Designing a minibinder against CheY

The binder covers an edge strand of the target, the helices on either side of it and the loops that join them. The target is CheY, or a CheY-like receiver domain, from Pseudomonadota. All structures and outcomes here are predictions from a computer model, and real binding may differ.

Target: MHSAESFKVLLVEPSNLLRRTVSLTVRGLGTAEITEAATYQTAQQVCERRGFDGVVVAVEWPQPVNESRGLTLIQQIRMGQSASAAAIPIAVLVESCNAELLGVLRSCGVSRILIKPFRVRDVIDTIDSMRELAGVATAR

Starting binder, 66 residues: MIKWVKVEVNWGGDEFIIYASEEKIEEFLSAVEVLEAYPDKDDENITNVWPRLLGEPALFSIKLIN

Here is the predicted structure of the unmutated complex.
């Protein structure tokens, strides 16, 4: 997990426009090293091979039974079934949030939620807060 | 005109930071049965909300963040 150079974030968002806009902004600011995944299958494969310091992932609710989606990825990370530390900060992007979803996210250790529509600035602020939670300094 | 909010929700010591439009926060709260709500006298930005979650009352402490 430790890197003197960067905070590594996996961004899982199927919307090309939203995903690219966030990634380009983060890269332009230099606040984190972004790896993009447009599908949950790609995200799972990447998480098996690489460790990340934080994850921003789109979550669908309700999630269809027996389909690997954003919640599945979160659960795999929390259970130690990825190359990332189980306790890394995770933020979710959702279309809506009700009390049931909040309870599920609580059980998965998710503490950052962005409800669409949101501003790109809100994602940037979220990534910055994740760096603070992980204790990784950006200045070296 | 979209009003953007940043909200801290505390649920049993677990902190959530939520970014949303005001409309979406209102939608979230309306999707639960809210039993009581009152502002915290010591901090005007904090409101205790007692929604029903999964058939049980749950305490949320909700704070708008500047």

At the outset, binder strand 2 pairs with the target's edge, I17 and Y19 making backbone hydrogen bonds to target S111, I113 and I115. On one side, binder W11, F16 and F28 meet target L102, while binder D14 forms a salt bridge with target R106. On the other, binder W4 lies against target P117, F118 and R119. Each variant puts substitutions into the working design, the best binder so far, and is compared with it.

Variant 1. W4G with W11E scores far below the starting design. The model cannot place this binder with confidence, so we can only reason from what is removed: one ring covering target P117 to R119, and another covering target L102, G103 and R106. Neither glycine nor glutamate offers that broad nonpolar surface.

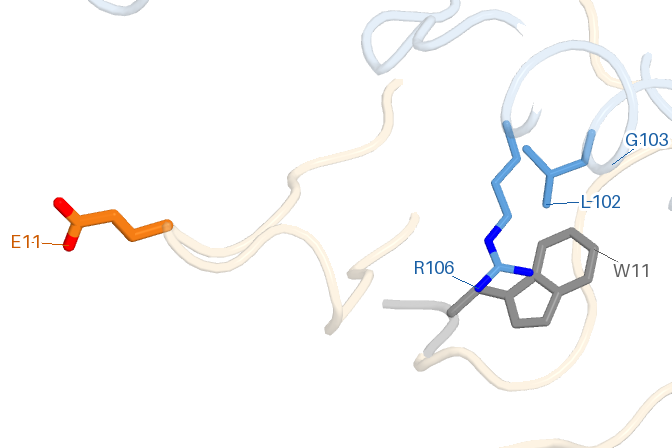
W11E laid onto the earlier pose near target L102, G103 and R106, with the old side chain gray, the new one orange and target residues blue. Each close-up shows one of several predicted models, with close polar atoms joined by dashes; only those that persist from model to model count as bonds in the text.

Variant 2. W4E with W11D also ranks far lower, again without a reliable pose. Acids might seem to suit target R119 and R106, but charge apparently cannot make up for losing both rings. We keep the starting design.

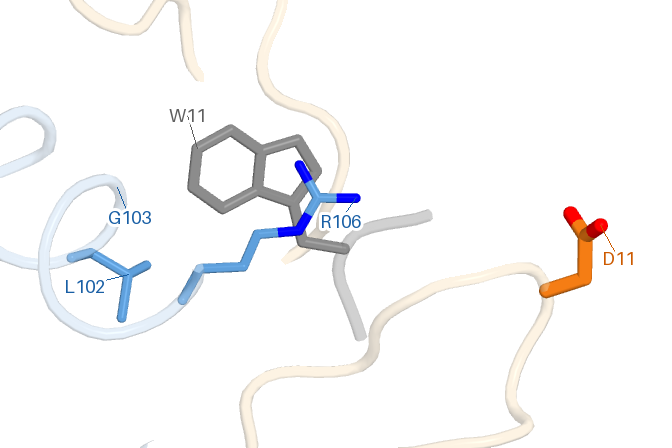
W11D laid onto the earlier pose near target L102, G103 and R106.

Variant 3. I17T with V32E scores about level and is set aside. Threonine keeps the backbone bonds but stops packing on target R112. Binder E32 leaves target A99, which binder F28, E33 and P51 now reach, perhaps offsetting the losses.

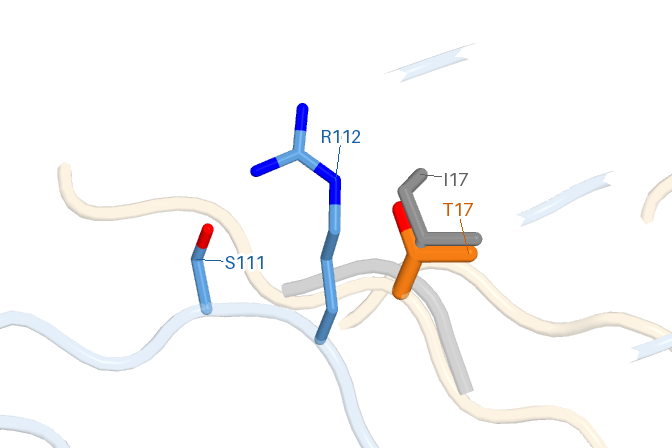
I17T with target S111 and R112.

Variant 4. Y19L with F28W is expected to enhance affinity greatly. Leucine preserves the strand pairing and the contacts with target L114 and D122. In binder helix 1, the larger tryptophan adds target N98 and I115 to the existing C97 and L102. Fuller coverage of this largely nonpolar patch is a plausible reason, though we cannot separate the substitutions. Both enter the working design.

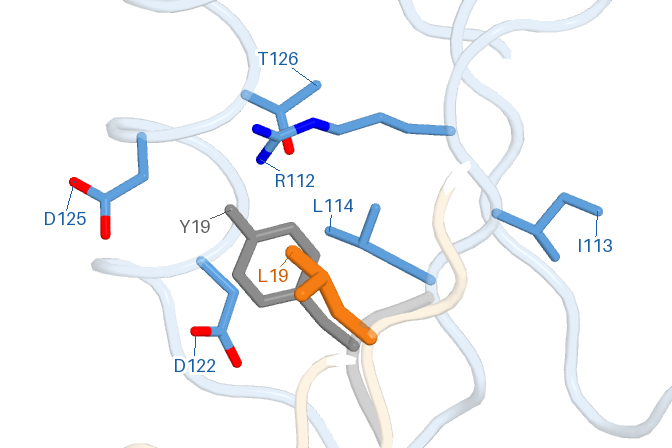
Y19L with target R112, I113, L114, D122, D125 and T126.

Variant 5. L53F with N66S leaves the ranking essentially unchanged, and we keep neither. In binder strand 4, F53 reaches target L102 as well as A99, but binder F60 loses L102, which looks like an even trade. The binder's last residue only grazes target R119 in either form.

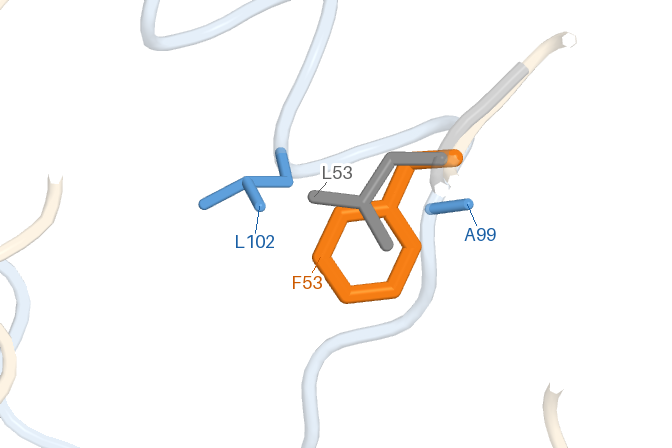
L53F with target A99 and L102.

Variant 6. For L19R with K24W, predicted affinity falls sharply, and no dependable pose emerges. Arginine brings a charge to where leucine rested on target L114, while tryptophan may crowd the space that binder K24 occupied against target I115 and P117. Either could be responsible.

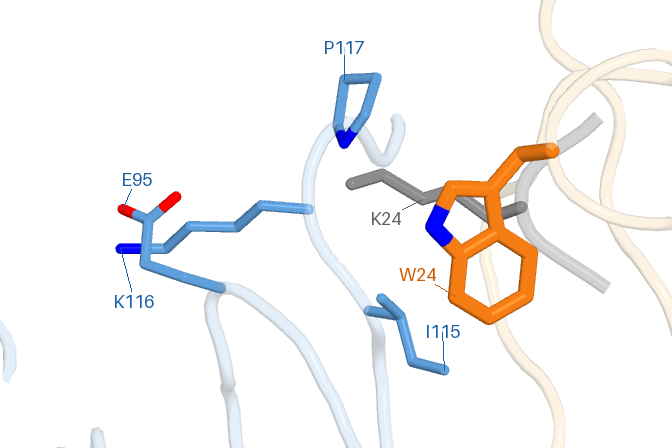
K24W laid onto the earlier pose near target E95, I115, K116 and P117.

Variant 7. W11Q with W28T ranks alongside the working design and does not replace it. Glutamine gives up target L102 and G103 but adds a hydrogen bond to R106. Threonine trades the ring's packing for a bond to the backbone of target C97, and binder K24 bonds to the backbone of target E95. Polar contacts may be compensating; evidently neither tryptophan is indispensable.

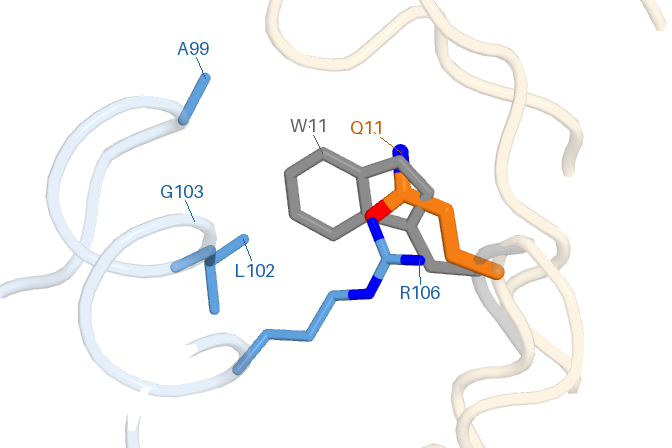
W11Q with target A99, L102, G103 and R106.

Variant 8. W11H with I17Y falls far below the working design in score, and its placement is uncertain. Histidine shrinks the ring beside target L102 and R106. Tyrosine puts a bulky ring next to target R112 and removes a strand-favoring branched side chain. Since position 11 has tolerated glutamine, we may tentatively suspect position 17.

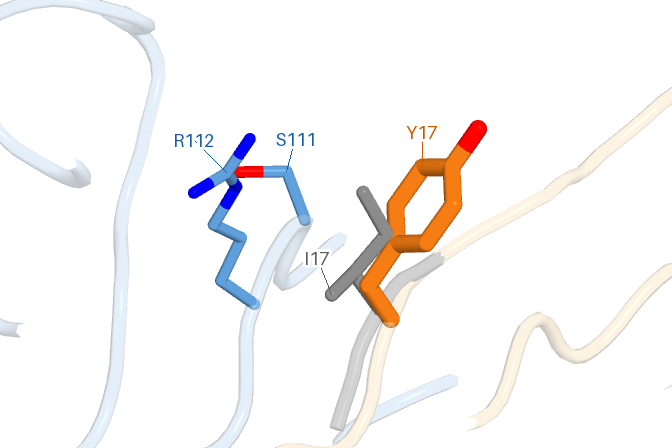
I17Y with target S111 and R112.

Variant 9. I18H with L19V ranks lower. In the paired strand, the more polar histidine holds target I113 but loses I115, and the shorter valine holds target D122 but loses L114. The backbone bonds survive, so thinner nonpolar packing is the likely cost.

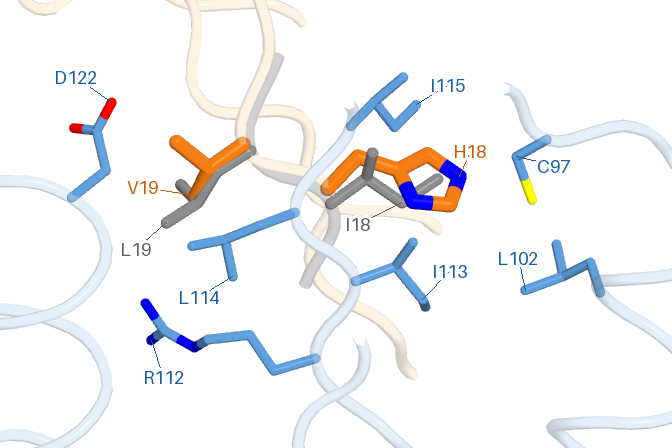
I18H and L19V with target C97, L102, R112, I113, L114, I115 and D122.

Variant 10. I17F with L19D is expected to reduce affinity greatly, and the model settles on no trustworthy pose. Again a ring sits beside target R112. Aspartate, a poor strand former, would also face nonpolar target L114 and acidic D122, so both substitutions are suspect.

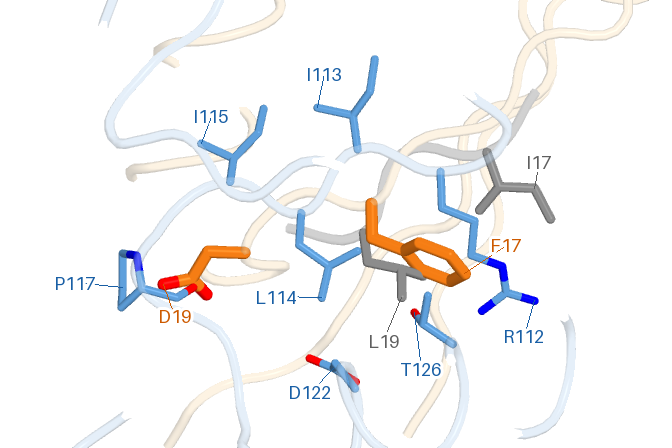
I17F and L19D laid onto the earlier pose near target R112, I113, L114, I115, P117, D122 and T126.

Variant 11. L19V with A37E scores above the working design and takes its place. This time valine retains both target L114 and D122, and binder I18 gains target L102. Position 37, in binder strand 3, has no lasting target contact before or after, so the contacts explain little of the gain. Valine's success here does point toward I18H as the trouble in variant 9.

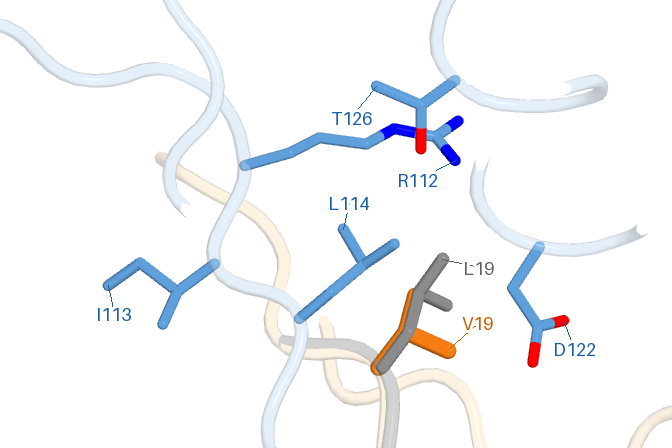
L19V with target R112, I113, L114, D122 and T126.

Variant 12. With G12M and V19F, the design ranks higher again, and we carry both forward. The loop glycine hardly reached target R106; methionine packs against it and makes a backbone hydrogen bond, while binder W11 loses its own. Phenylalanine keeps valine's partners, and binder K24 now bonds to the backbones of target E95 and K116. Added contact at both ends of the strand may account for the improvement.

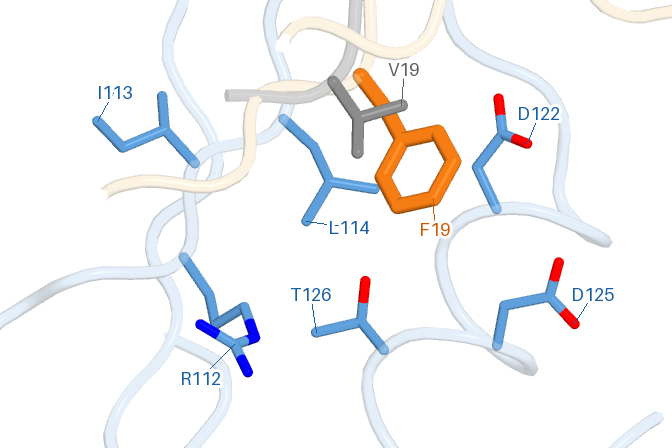
V19F with target R112, I113, L114, D122, D125 and T126.

Variant 13. F19W with I65M scores far lower. Tryptophan maintains the strand pairing but loses target L114, and near the binder's tail, methionine lets go of target R119. Binder K24 also loses both bonds to the target backbone. The bigger ring may fit poorly, although the tail could share the blame.

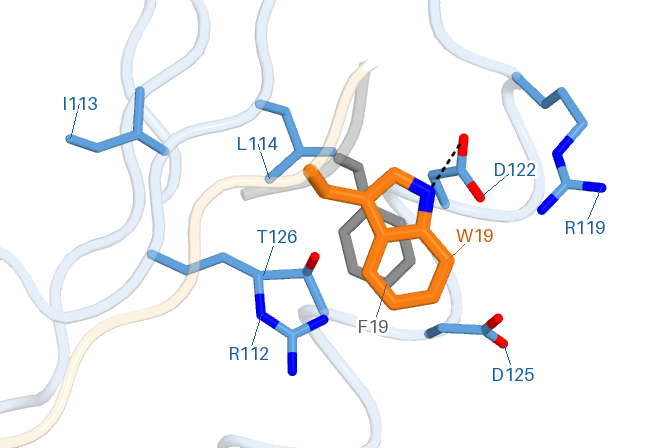
F19W with target R112, I113, L114, R119, D122, D125 and T126.

Variant 14. W4D with S21G brings a large drop in expected affinity and leaves the pose unresolved. Binder S21 only brushed target P117, whereas W4 covered P117, F118 and R119. Every variant lacking W4 has fared badly, which suggests the ring matters, though it never changes alone and glycine could loosen strand 2.

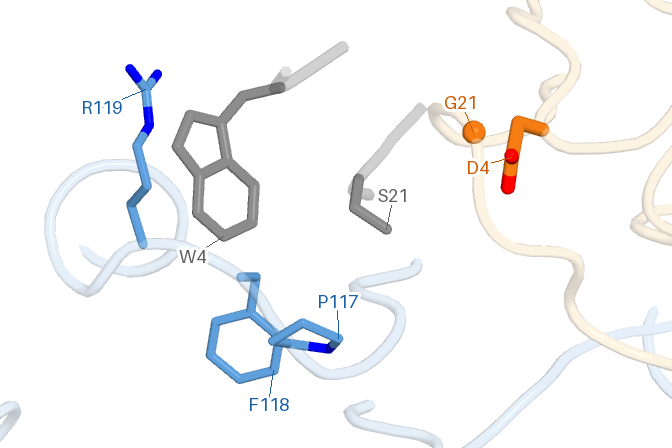
W4D and S21G laid onto the earlier pose near target P117, F118 and R119.

Variant 15. A20I with I65F ranks below the working design. Isoleucine touches target I115 just as alanine did, while phenylalanine loses target R119. Nearby, binder W4 trades its packing on target P117 and F118 for a hydrogen bond, and binder K24 leaves target I115. The extra bulk may be displacing its neighbors.

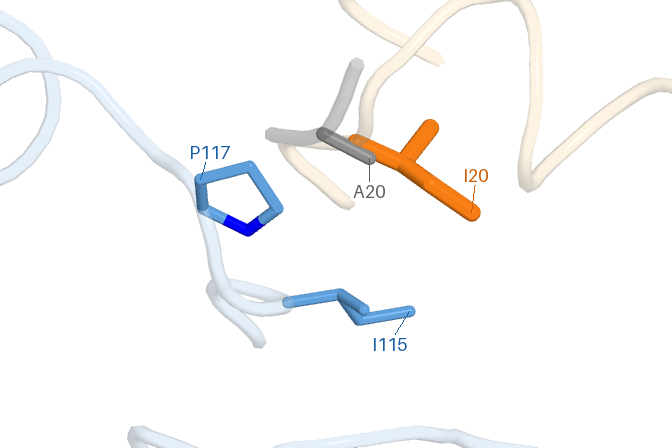
A20I with target I115 and P117.

Variant 16. D14T with W28F makes no appreciable difference to the score, so the working design stands. Threonine replaces the salt bridge to target R106 with a hydrogen bond. Phenylalanine keeps target C97 and N98, and exchanges L102 and I115 for A99. Both positions seem to allow alternatives, which cautions against crediting W28 alone for variant 4.

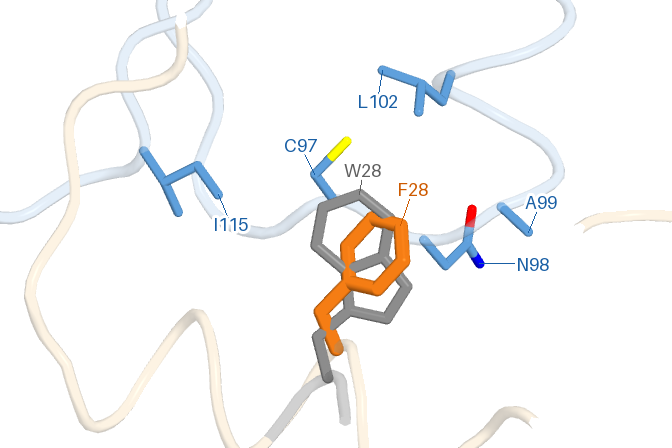
W28F with target C97, N98, A99, L102 and I115.

The best design overall is variant 12, which differs from the start by G12M, Y19F, F28W and A37E. It ranks far higher than the starting binder, and its interface is predicted with confidence.

Final binder: MIKWVKVEVNWMGDEFIIFASEEKIEEWLSAVEVLEEYPDKDDENITNVWPRLLGEPALFSIKLIN

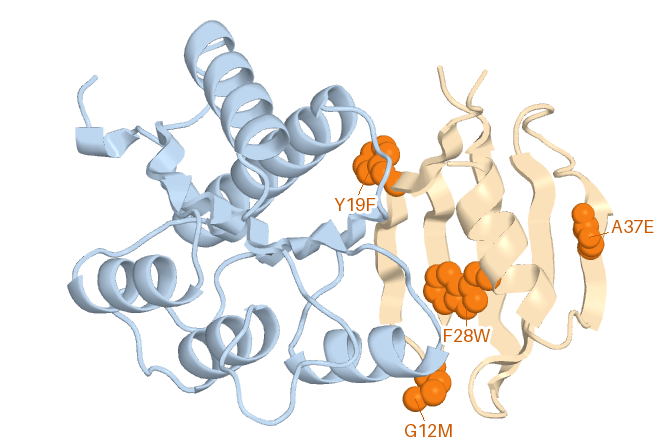
The final complex, with the target pale blue, the binder pale orange and side chains that differ from the start as orange spheres.

What, then, does this target want? The predictions favor a binder strand whose positions 17 and 19 pair with the backbone of target S111, I113 and I115. Along it, they favor isoleucine or threonine at 17, a nonpolar residue at 18 against target I113 and I115, leucine, valine or phenylalanine at 19 against target L114, and a small residue at 20.

Around that strand, the favored binder has W4 and I65 at the target's P117 to R119 loop, K24 reaching the backbone of target E95 and K116, and F16 and W28 against target L102. Binder positions 11, 12 and 14 surround target R106 with packing and hydrogen bonds, and 11, 14 and 28 accept some polar alternatives.

Because substitutions always come in pairs, the warnings are inferences: avoid stripping the ring from binder position 4, putting rings at 17 or histidine at 18, placing a charge or tryptophan at 19, and adding bulk at 20, 24 or 65.